# Interface edits in an antibody Fv against an HTH marR-type domain-containing protein

Target, an HTH marR-type domain-containing protein or one domain of it: MEHKKLQPIDLEVLLALNKQAYLPKTADEISKNLNIDYTYTLKIFKKLEAKGLCSQWVVNKKRERDKKDNYFKVAYLNNLGKDLCIYLKALKAAKNHKKDQL

Starting Fv, with heavy (H:) and light (L:) chains each numbered sequentially: VH: EVQLVQSGAEVKKPGSSVKVSCKASGGNFSYYPHSWVRQAPGQGLEWMGGIFPFIDTTNYAQKFQGRVTITADESTSTAYMELSSLRSEDTAVYYCARGNDGPTSFDIWGQGTLVTVSS VL: NFMLTQPHSVSESPGKTVTISCTRSSGSITSSSVYWYQQRPGSAPTTVIYRESNRPSGVPDRFSGSIDSSSNSASLTISGLKTEDEADYYCQSLDQSFAALVFGGGTKLTVL

Here is the predicted structure of the unmutated complex.
């Protein structure tokens, strides 16, 4: 109940948020880039935020033509999230190094 | 305030194993990596390995690969380090340490556990 | 695997300034964050610099850290030396190729 481990797809979302990490990413961008369900992407953002890895919020960008509200869920890695991405990349590199030696 | 409290000093014979515990008090045990660092008398700090509980990942320094096992019990917020096939050169103070700023920092340290290996 | 090389010992008088170097043997010093730890006799280490140049709460501003890309090194500088600064100092960084945490050999600071 309380301490679910991150699943592989959660880590892929985290790594996708780290590409040009100084820019917040929309859930739409992430879901399209990873070819996963939009609603599932929103659940992952909540999970990552609950674990202290990112912040999320809603942005309203009114459309210029008709002034209608256009809401976007965005996420942005905090320092712990960015550092976790560096470590995950290092773990992948370490695995590949061992495989190349065999 | 987060504290790391380690199990007491141990005296071991060569060829045996030792298991040191490190209990974290306060906050988010699973969110942080927990590392083991040892220091032989008069020597420097040596990273042995670590565990990152919520991604279920362990990693060991090459020197200790095959002799060290690092585990965690999330329900008790306790990390463990077991070192097997002990030799006299394994006599050292063994520290647990946790990152706070990130997965590669050592911001919170336990008090240390002296393990003495003698015949 | 890379090594982090520190001078074995340094000494200086109270009120003066010392700089402890930490040179990375291969790959760039800038590829991973650099941390500095102080260890007083009989005590566990404590962090004095994180992420190259940042001080944790409670660390005096006379402690500073820097990076020199041209010499592939990090430096810890302690100004206004006090006798309480007498300790061993270690740098540390991540070897991303092996996911290994690497300590420098340590520097004994004596304050005369």
């Amino acid at each position: 109940m309380e301490h679910k481990k991150l699943q592989p797809i959660d880590l892929e979302v985290l790594l996708a948020l780290n590409k040009q990490a100084y820019l917040p990413k929309t859930a739409d961008e992430i879901s399209k880039n990873l070819n996963i369900d939009y609603t599932y992407t929103l659940k992952i953002f909540k999970k990552l935020e609950a674990k202290g890895l990112c912040s999320q919020w809603v942005v309203n960008k009114k459309r210029e033509r008709d002034k209608k509200d256009n809401y976007f869920k965005v996420a942005y890695l905090n320092n712990l999230g960015k550092d976790l991405c560096i470590y995950l990349k290092a773990l992948k590199a370490a695995k590949n190094h061992k495989k190349d030696q065999l | 305030e987060v504290q790391l409290v380690q199990s007491g000093a141990e005296v071991k014979k060569p060829g045996s194993s030792v298991k040191v515990s490190c209990k974290a008090s306060g906050g988010n045990f699973s969110y942080y990596p927990h590392s083991w660092v040892r220091q032989a008398p008069g020597q420097g700090l040596e990273w042995m390995g670590g565990i990152f509980p919520f991604i279920d990942t362990t990693n060991y320094a090459q020197k200790f690969q095959g002799r060290v096992t690092i585990t965690a019990d999330e329900s008790t917020s306790t990390a463990y380090m077991e070192l097997s096939s002990l030799r006299s050169e394994d006599t050292a103070v063994y520290y647990c340490a946790r990152g706070n700023d990130g997965p590669t920092s050592f911001d919170i340290w336990g008090q240390g556990t002296l393990v003495t290996v003698s015949s | 695997n890379f090594m982090l090389t520190q001078p074995h010992s340094v000494s200086e008088s109270p009120g003066k300034t010392v700089t402890i170097s930490c040179t990375r043997s291969s790959g760039s010093i800038t590829s991973s964050s650099v941390y500095w730890y102080q260890q007083r006799p009989g005590s566990a280490p404590t962090t004095v610099i994180y992420r190259e140049s940042n001080r944790p709460s409670g660390v005096p501003d006379r402690f500073s850290g820097s990076i020199d890309s041209s010499s592939n090194s990090a430096s810890l500088t302690i100004s206004g030396l006090k006798t309480e600064d007498e300790a061993d100092y270690y740098c540390q960084s991540l070897d991303q190729s092996f996911a290994a945490l690497v300590f420098g050999g340590g520097t004994k600071l004596t304050v005369l």

All structures and binding changes described here are computed predictions, and none has been confirmed by measurement.

## Round 1. L:L94F

L:L94, in CDR-L3, only grazes target residues I86 and A90. With phenylalanine in its place, the Fv is predicted to bind far more tightly, and the edit is carried forward.

The ring packs against I86, Y87 and A90 on a target helix, probably filling space that leucine leaves open. Elsewhere, H:I55 meets target L84 and Y87 and the L:S97 backbone hydrogen-bonds to target H97, while L:Q96 loses target A90.

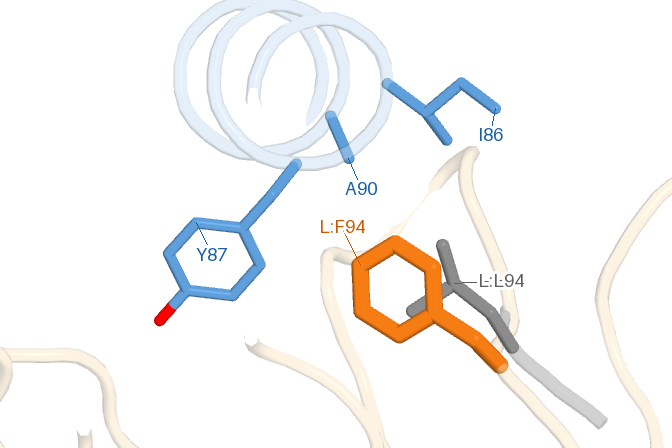
L:L94F beside target I86, Y87 and A90, with the old side chain in gray, the new one in orange and target residues in blue. The close-ups each come from a single predicted structure, whose polar contacts are dashed; a bond that most other predictions lack is treated as absent in the text.

## Round 2. H:F54L

H:F54, in CDR-H2, lies against target L6, K51 and L53 and shares a backbone hydrogen bond with L6. Changing it to leucine leaves predicted binding about the same, so the edit is not kept.

Leucine retains the hydrogen bond and the packing with L6 and K51 but does not reach L53. A new salt bridge between H:D56 and target K5 may offset that loss.

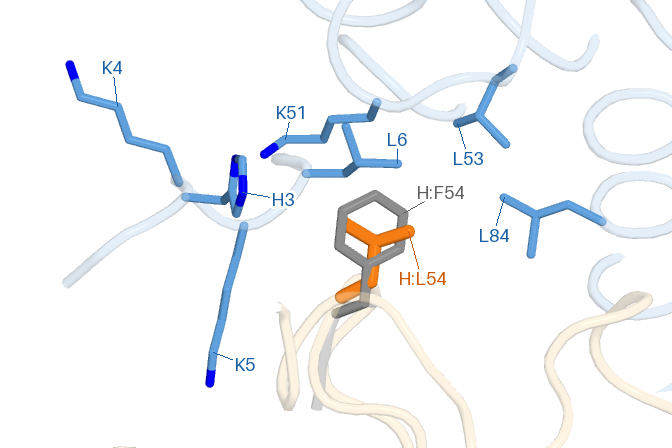
H:F54L with nearby target residues, including K5, L6, K51 and L53.

## Round 3. H:N59Y and H:P103V

Tyrosine replaces H:N59, which contacts target L91 from CDR-H2, and valine replaces H:P103, which rests on target D83 and Y87 from CDR-H3. The result is a large predicted loss, and both edits are dropped.

H:Y59 lies against Y87 instead of L91. H:V103 keeps the proline's partners, adds target L84 and hydrogen-bonds to D83 through its backbone. However, the backbone hydrogen bonds from H:F54 to target L6 and from L:S97 to target H97 disappear, as does the packing of H:I55 on L84. Added bulk or the loss of proline's rigidity may shift the Fv, but neither edit can be singled out.

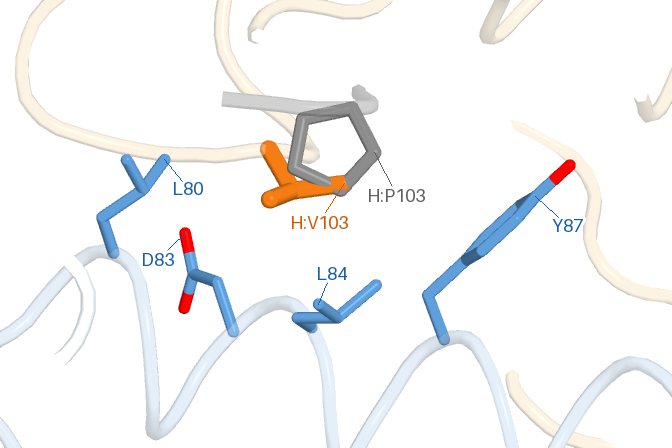
H:P103V with target L80, D83, L84 and Y87.

## Round 4. H:Y31D

In CDR-H1, H:Y31 touches the target histidine H3 and hydrogen-bonds to the backbone of target K51. The aspartate variant is a poorer predicted binder than the best design so far and is set aside.

H:D31 stays in contact with H3, hydrogen-bonds to it and forms a salt bridge with K51. In this background, the new polar interactions may not repay the loss of the ring and the cost of stripping water from a charged group.

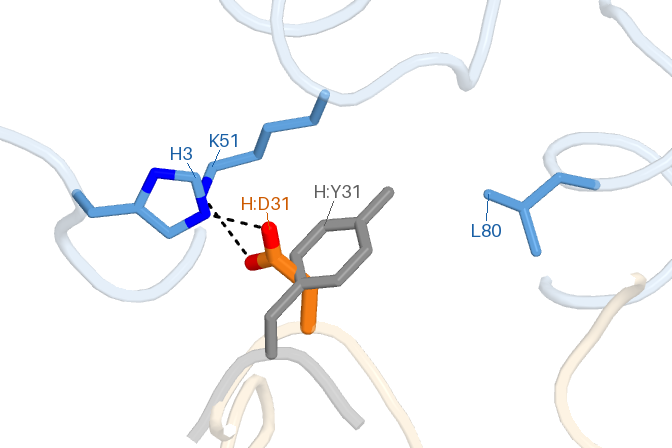
H:Y31D with target H3, K51 and L80.

## Round 5. H:N59M and L:S97E

H:N59, next to target L91, becomes methionine, and L:S97 in CDR-L3, whose backbone hydrogen-bonds to target H97, becomes glutamate. The pair ranks far worse, and neither edit is retained.

The Fv cannot be placed reliably on the target, so there are no new contacts to interpret. Either edit, or both, could be responsible.

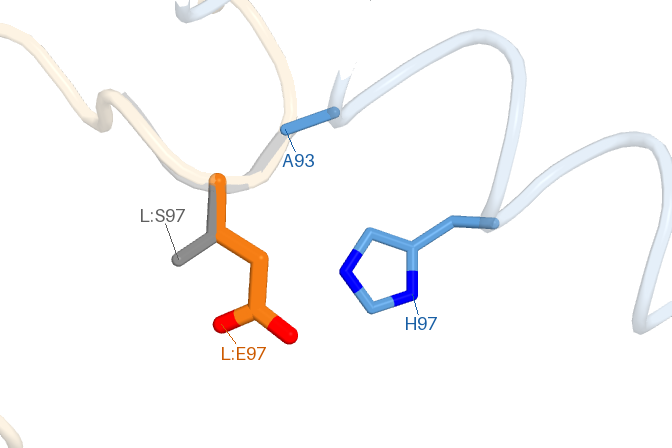
L:S97E with target A93 and H97.

## Round 6. H:T104L

Leucine replaces H:T104, a CDR-H3 residue in marginal contact with target Y87. The predicted effect is positive, and the edit joins L:L94F in the best design so far.

H:L104 packs against target D83 and Y87. Its neighbor H:P103 gives up D83, and H:I55 gains target L88. The longer, nonpolar side chain probably covers helix surface that threonine can hardly reach, much as phenylalanine does at L:94.

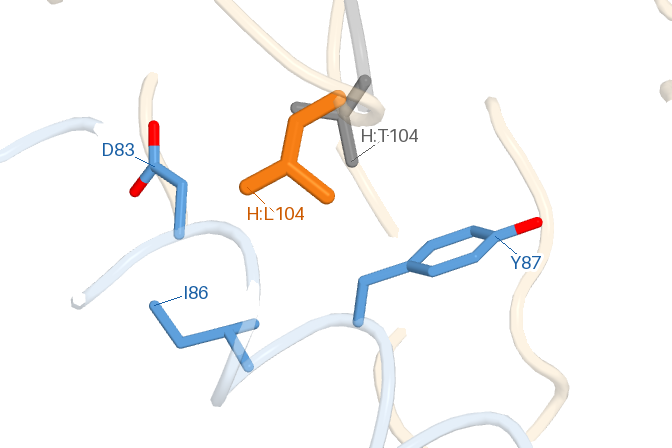
H:T104L with target D83, I86 and Y87.

## Round 7. L:Q96R

L:Q96, in CDR-L3, sits against target I86. Arginine here produces no appreciable change in predicted binding, and glutamine stays.

L:R96 also sits against I86, and H:L104 now reaches that residue too. Arginine finds no salt-bridge partner, which suggests that its charge adds little.

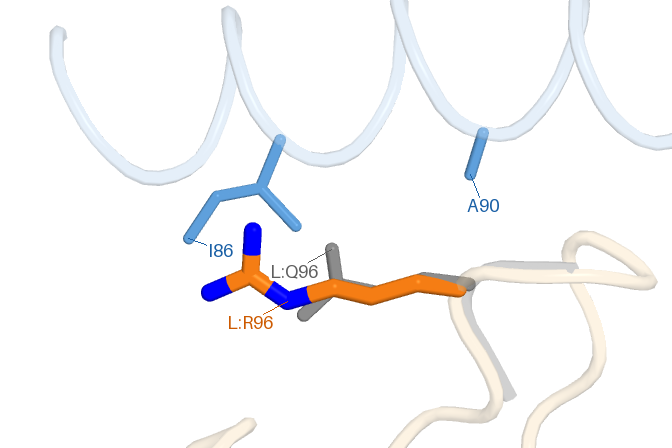
L:Q96R with target I86 and A90.

## Round 8. H:Y31D

The aspartate edit is now made in the design carrying H:T104L, where H:Y31 hydrogen-bonds to the backbone of target K51 but no longer rests on target H3. The variant ranks about level with the best design so far and is not kept.

H:D31 forms a salt bridge with K51, and H:I55 loses target L88. Tyrosine may have less to give up here than in round 4, making this a roughly even trade of polar interactions.

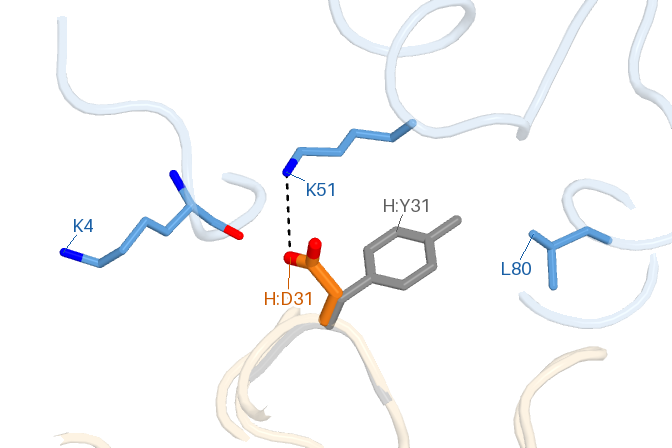
H:Y31D with target K4, K51 and L80.

## Round 9. H:Y31D and H:F54L

This round combines H:Y31D with H:F54L. Beforehand, H:Y31 hydrogen-bonds to the target K51 backbone, while H:F54 contacts target K4, L6, K51 and L53 and shares a backbone hydrogen bond with L6. The combination is predicted to bind more tightly, and both edits are carried forward.

H:D31 makes its salt bridge with K51. H:L54 packs against target K5, L6 and K51 with the backbone bond intact. H:N59 gains a hydrogen bond to target Y87, and H:I55 loses target L88.

Neither edit gives a predicted gain alone, although H:F54L is tested singly only in an earlier background. Since both residues touch K51, the smaller leucine may let that lysine pair more favorably with aspartate.

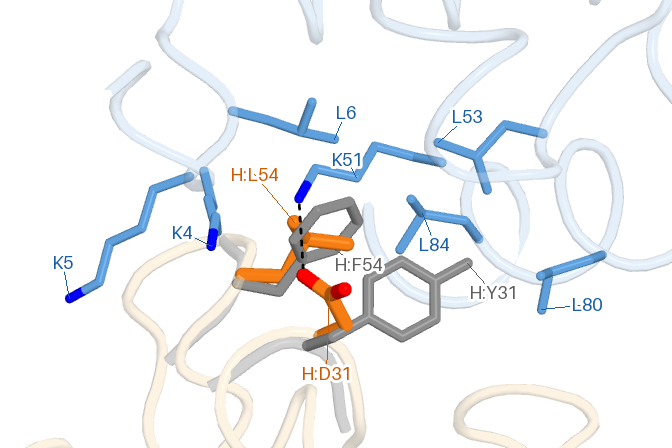
H:Y31D and H:F54L with nearby target residues, including K4, K5, L6, K51 and L53.

## Round 10. H:P53L

H:P53, in CDR-H2, just brushes target K5. Its replacement by leucine is predicted to be neutral, so proline remains.

Leucine makes equally little contact with K5. Extra hydrophobic bulk apparently offers nothing when it does not engage the target.

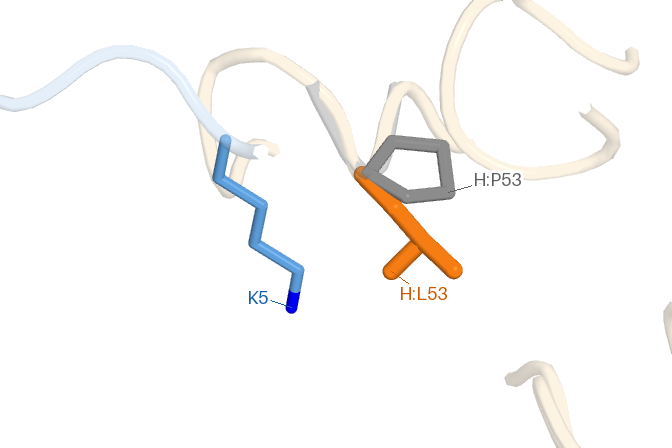
H:P53L with target K5.

## Round 11. L:R51K

L:R51, in CDR-L2, leans on target N79 and forms a salt bridge with target D83. The lysine variant ranks about the same, leaving the best design so far unchanged.

Lysine loses the N79 contact but preserves the salt bridge. This suggests that a positive charge near D83 matters more than the particular shape of arginine.

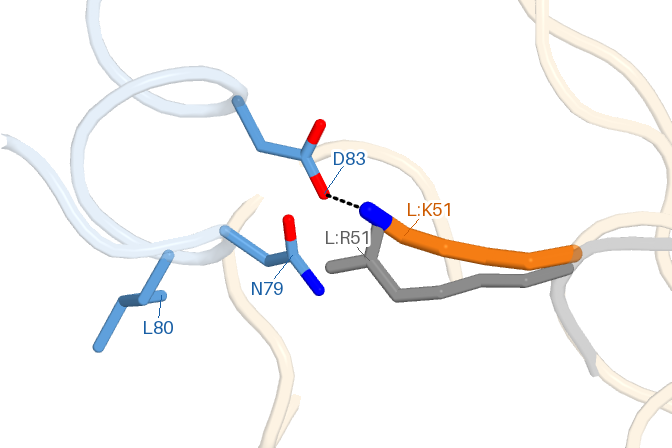
L:R51K with target N79, L80 and D83.

## Round 12. H:D101N and L:A99K

H:D101, in CDR-H3 and at the limit of contact with target L80 and D83, becomes asparagine. L:A99, in CDR-L3 and tucked against target A90 and L91, becomes lysine. The variant is predicted to bind far more weakly and is discarded.

H:N101 remains peripheral, while L:K99 touches A90 and L91 and extends to target A94. Packing is lost between H:N59 and target L91, H:L104 and target Y87, and L:F98 and target H97. A long, charged side chain may pry open this nonpolar region, but the effect of L:A99K cannot be separated from that of H:D101N.

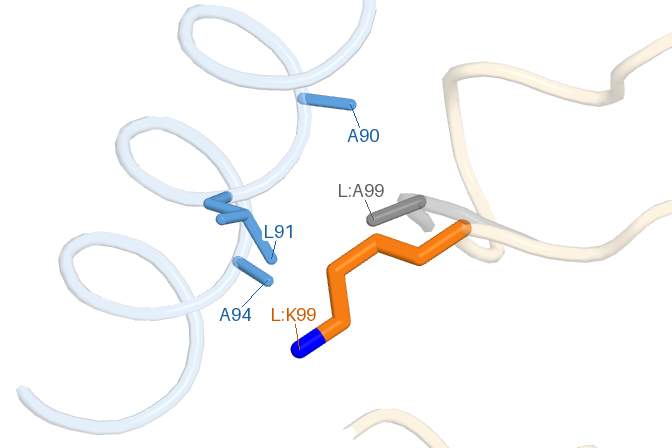
L:A99K with target A90, L91 and A94.

## Round 13. H:N59W

H:N59 at this stage hydrogen-bonds to target Y87 and contacts target L91. Substituting tryptophan brings a predicted loss, so asparagine is retained.

The indole lies against both Y87 and L91, but the hydrogen bond is gone. A compact polar residue seems to suit this site better than a larger hydrophobic one. Rounds 3 and 5 agree with that reading, though each includes another edit.

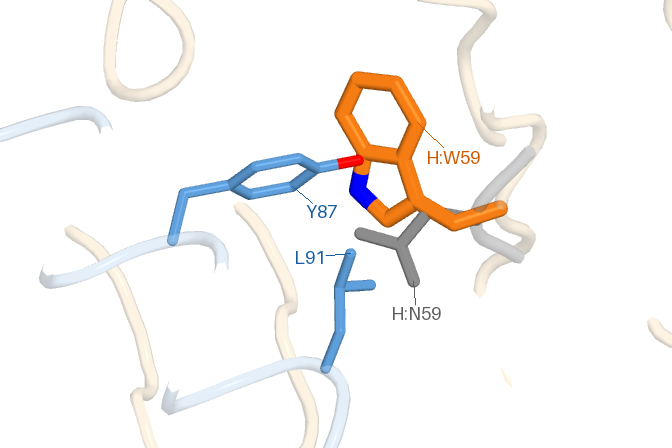
H:N59W with target Y87 and L91.

## Round 14. H:F52L and L:R51H

Leucine replaces H:F52, a CDR-H2 residue packed against target L84 and Y87. Histidine replaces L:R51, which touches target N79 and pairs with the charge of target D83. The predicted effect is negative, and neither edit is kept.

H:L52 scarcely reaches L84 and Y87. L:H51, shorter than arginine and mostly uncharged at neutral pH, only skims D83 and forms no salt bridge. H:I55 trades target L84 for L88, and H:N59 loses its hydrogen bond to Y87. Reduced packing and the missing charge pair could both contribute.

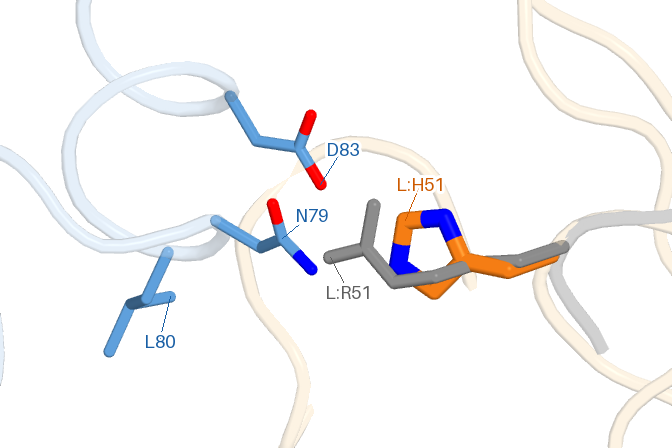
L:R51H with target N79, L80 and D83.

## Round 15. L:Q96S

L:Q96, still against target I86, is shortened to serine. There is no clear predicted gain or loss, and the edit is not adopted.

Serine leaves I86 and makes only glancing contact with target A90 and A93. The glutamine contact appears dispensable, perhaps because L:F94 and H:L104 already cover I86.

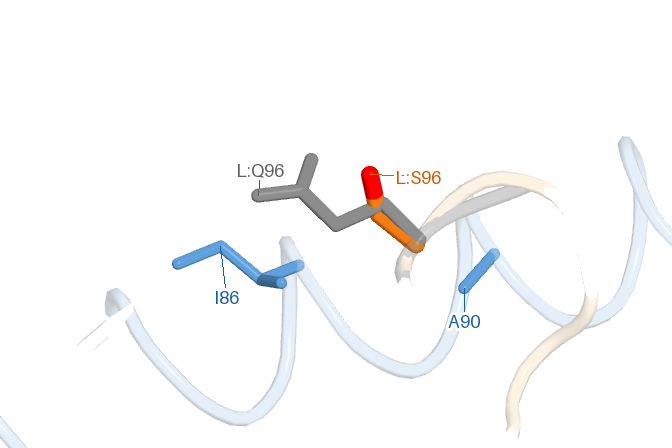
L:Q96S with target I86 and A90.

## Round 16. L:Q96R

Arginine again replaces L:Q96 beside target I86, this time with H:Y31D and H:F54L present. The variant ranks on a par with the best design so far, which stays as it is.

L:R96 keeps the I86 contact and adds nothing new. Together with rounds 7 and 15, this points to a position tolerant of different lengths and of positive charge.

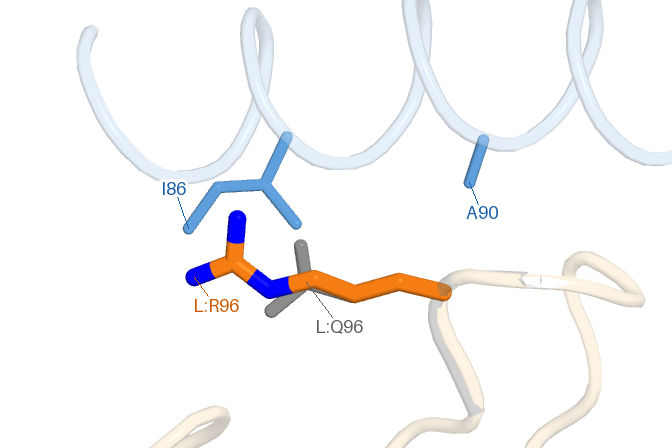
L:Q96R alongside target I86 and A90.

## Final design and target preferences

The best design overall carries L:L94F, H:T104L, H:Y31D and H:F54L. It is predicted to bind far more tightly than the starting Fv, and its interface is modelled with confidence.

Final sequence: VH: EVQLVQSGAEVKKPGSSVKVSCKASGGNFSDYPHSWVRQAPGQGLEWMGGIFPLIDTTNYAQKFQGRVTITADESTSTAYMELSSLRSEDTAVYYCARGNDGPLSFDIWGQGTLVTVSS VL: NFMLTQPHSVSESPGKTVTISCTRSSGSITSSSVYWYQQRPGSAPTTVIYRESNRPSGVPDRFSGSIDSSSNSASLTISGLKTEDEADYYCQSFDQSFAALVFGGGTKLTVL

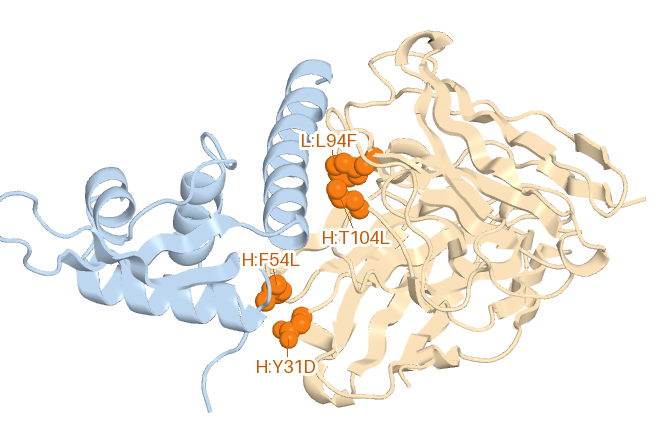
The final complex, with the target in pale blue, the Fv in pale orange and the side chains that differ from the start as orange spheres.

The predictions favor close hydrophobic coverage of the target's helical surface at L84, I86, Y87, A90 and L91. Phenylalanine at L:94 and leucine at H:104 have the clearest support, since each gives a predicted gain as a single edit. H:F52, H:I55, H:T57, H:P103 and L:A99 complete this patch, and H:59 favors a compact asparagine able to hydrogen-bond to Y87.

Around that core, the predictions favor arginine or lysine at L:51, opposite target D83. Aspartate at H:31, opposite target K51, is favored only together with leucine at H:54, whose backbone bonds to target L6. The modelled contacts of H:E74 with target K5, H:Q65 with target K98 and L:F98 with target H97 are not probed by edits at those positions. L:96 and H:53 accept the substitutions tried without predicted benefit.

The predictions argue against bulky hydrophobic residues at H:59. They also disfavor designs containing H:P103V, L:S97E, H:D101N with L:A99K, or H:F52L with L:R51H, although each of these edits is seen only as part of a pair.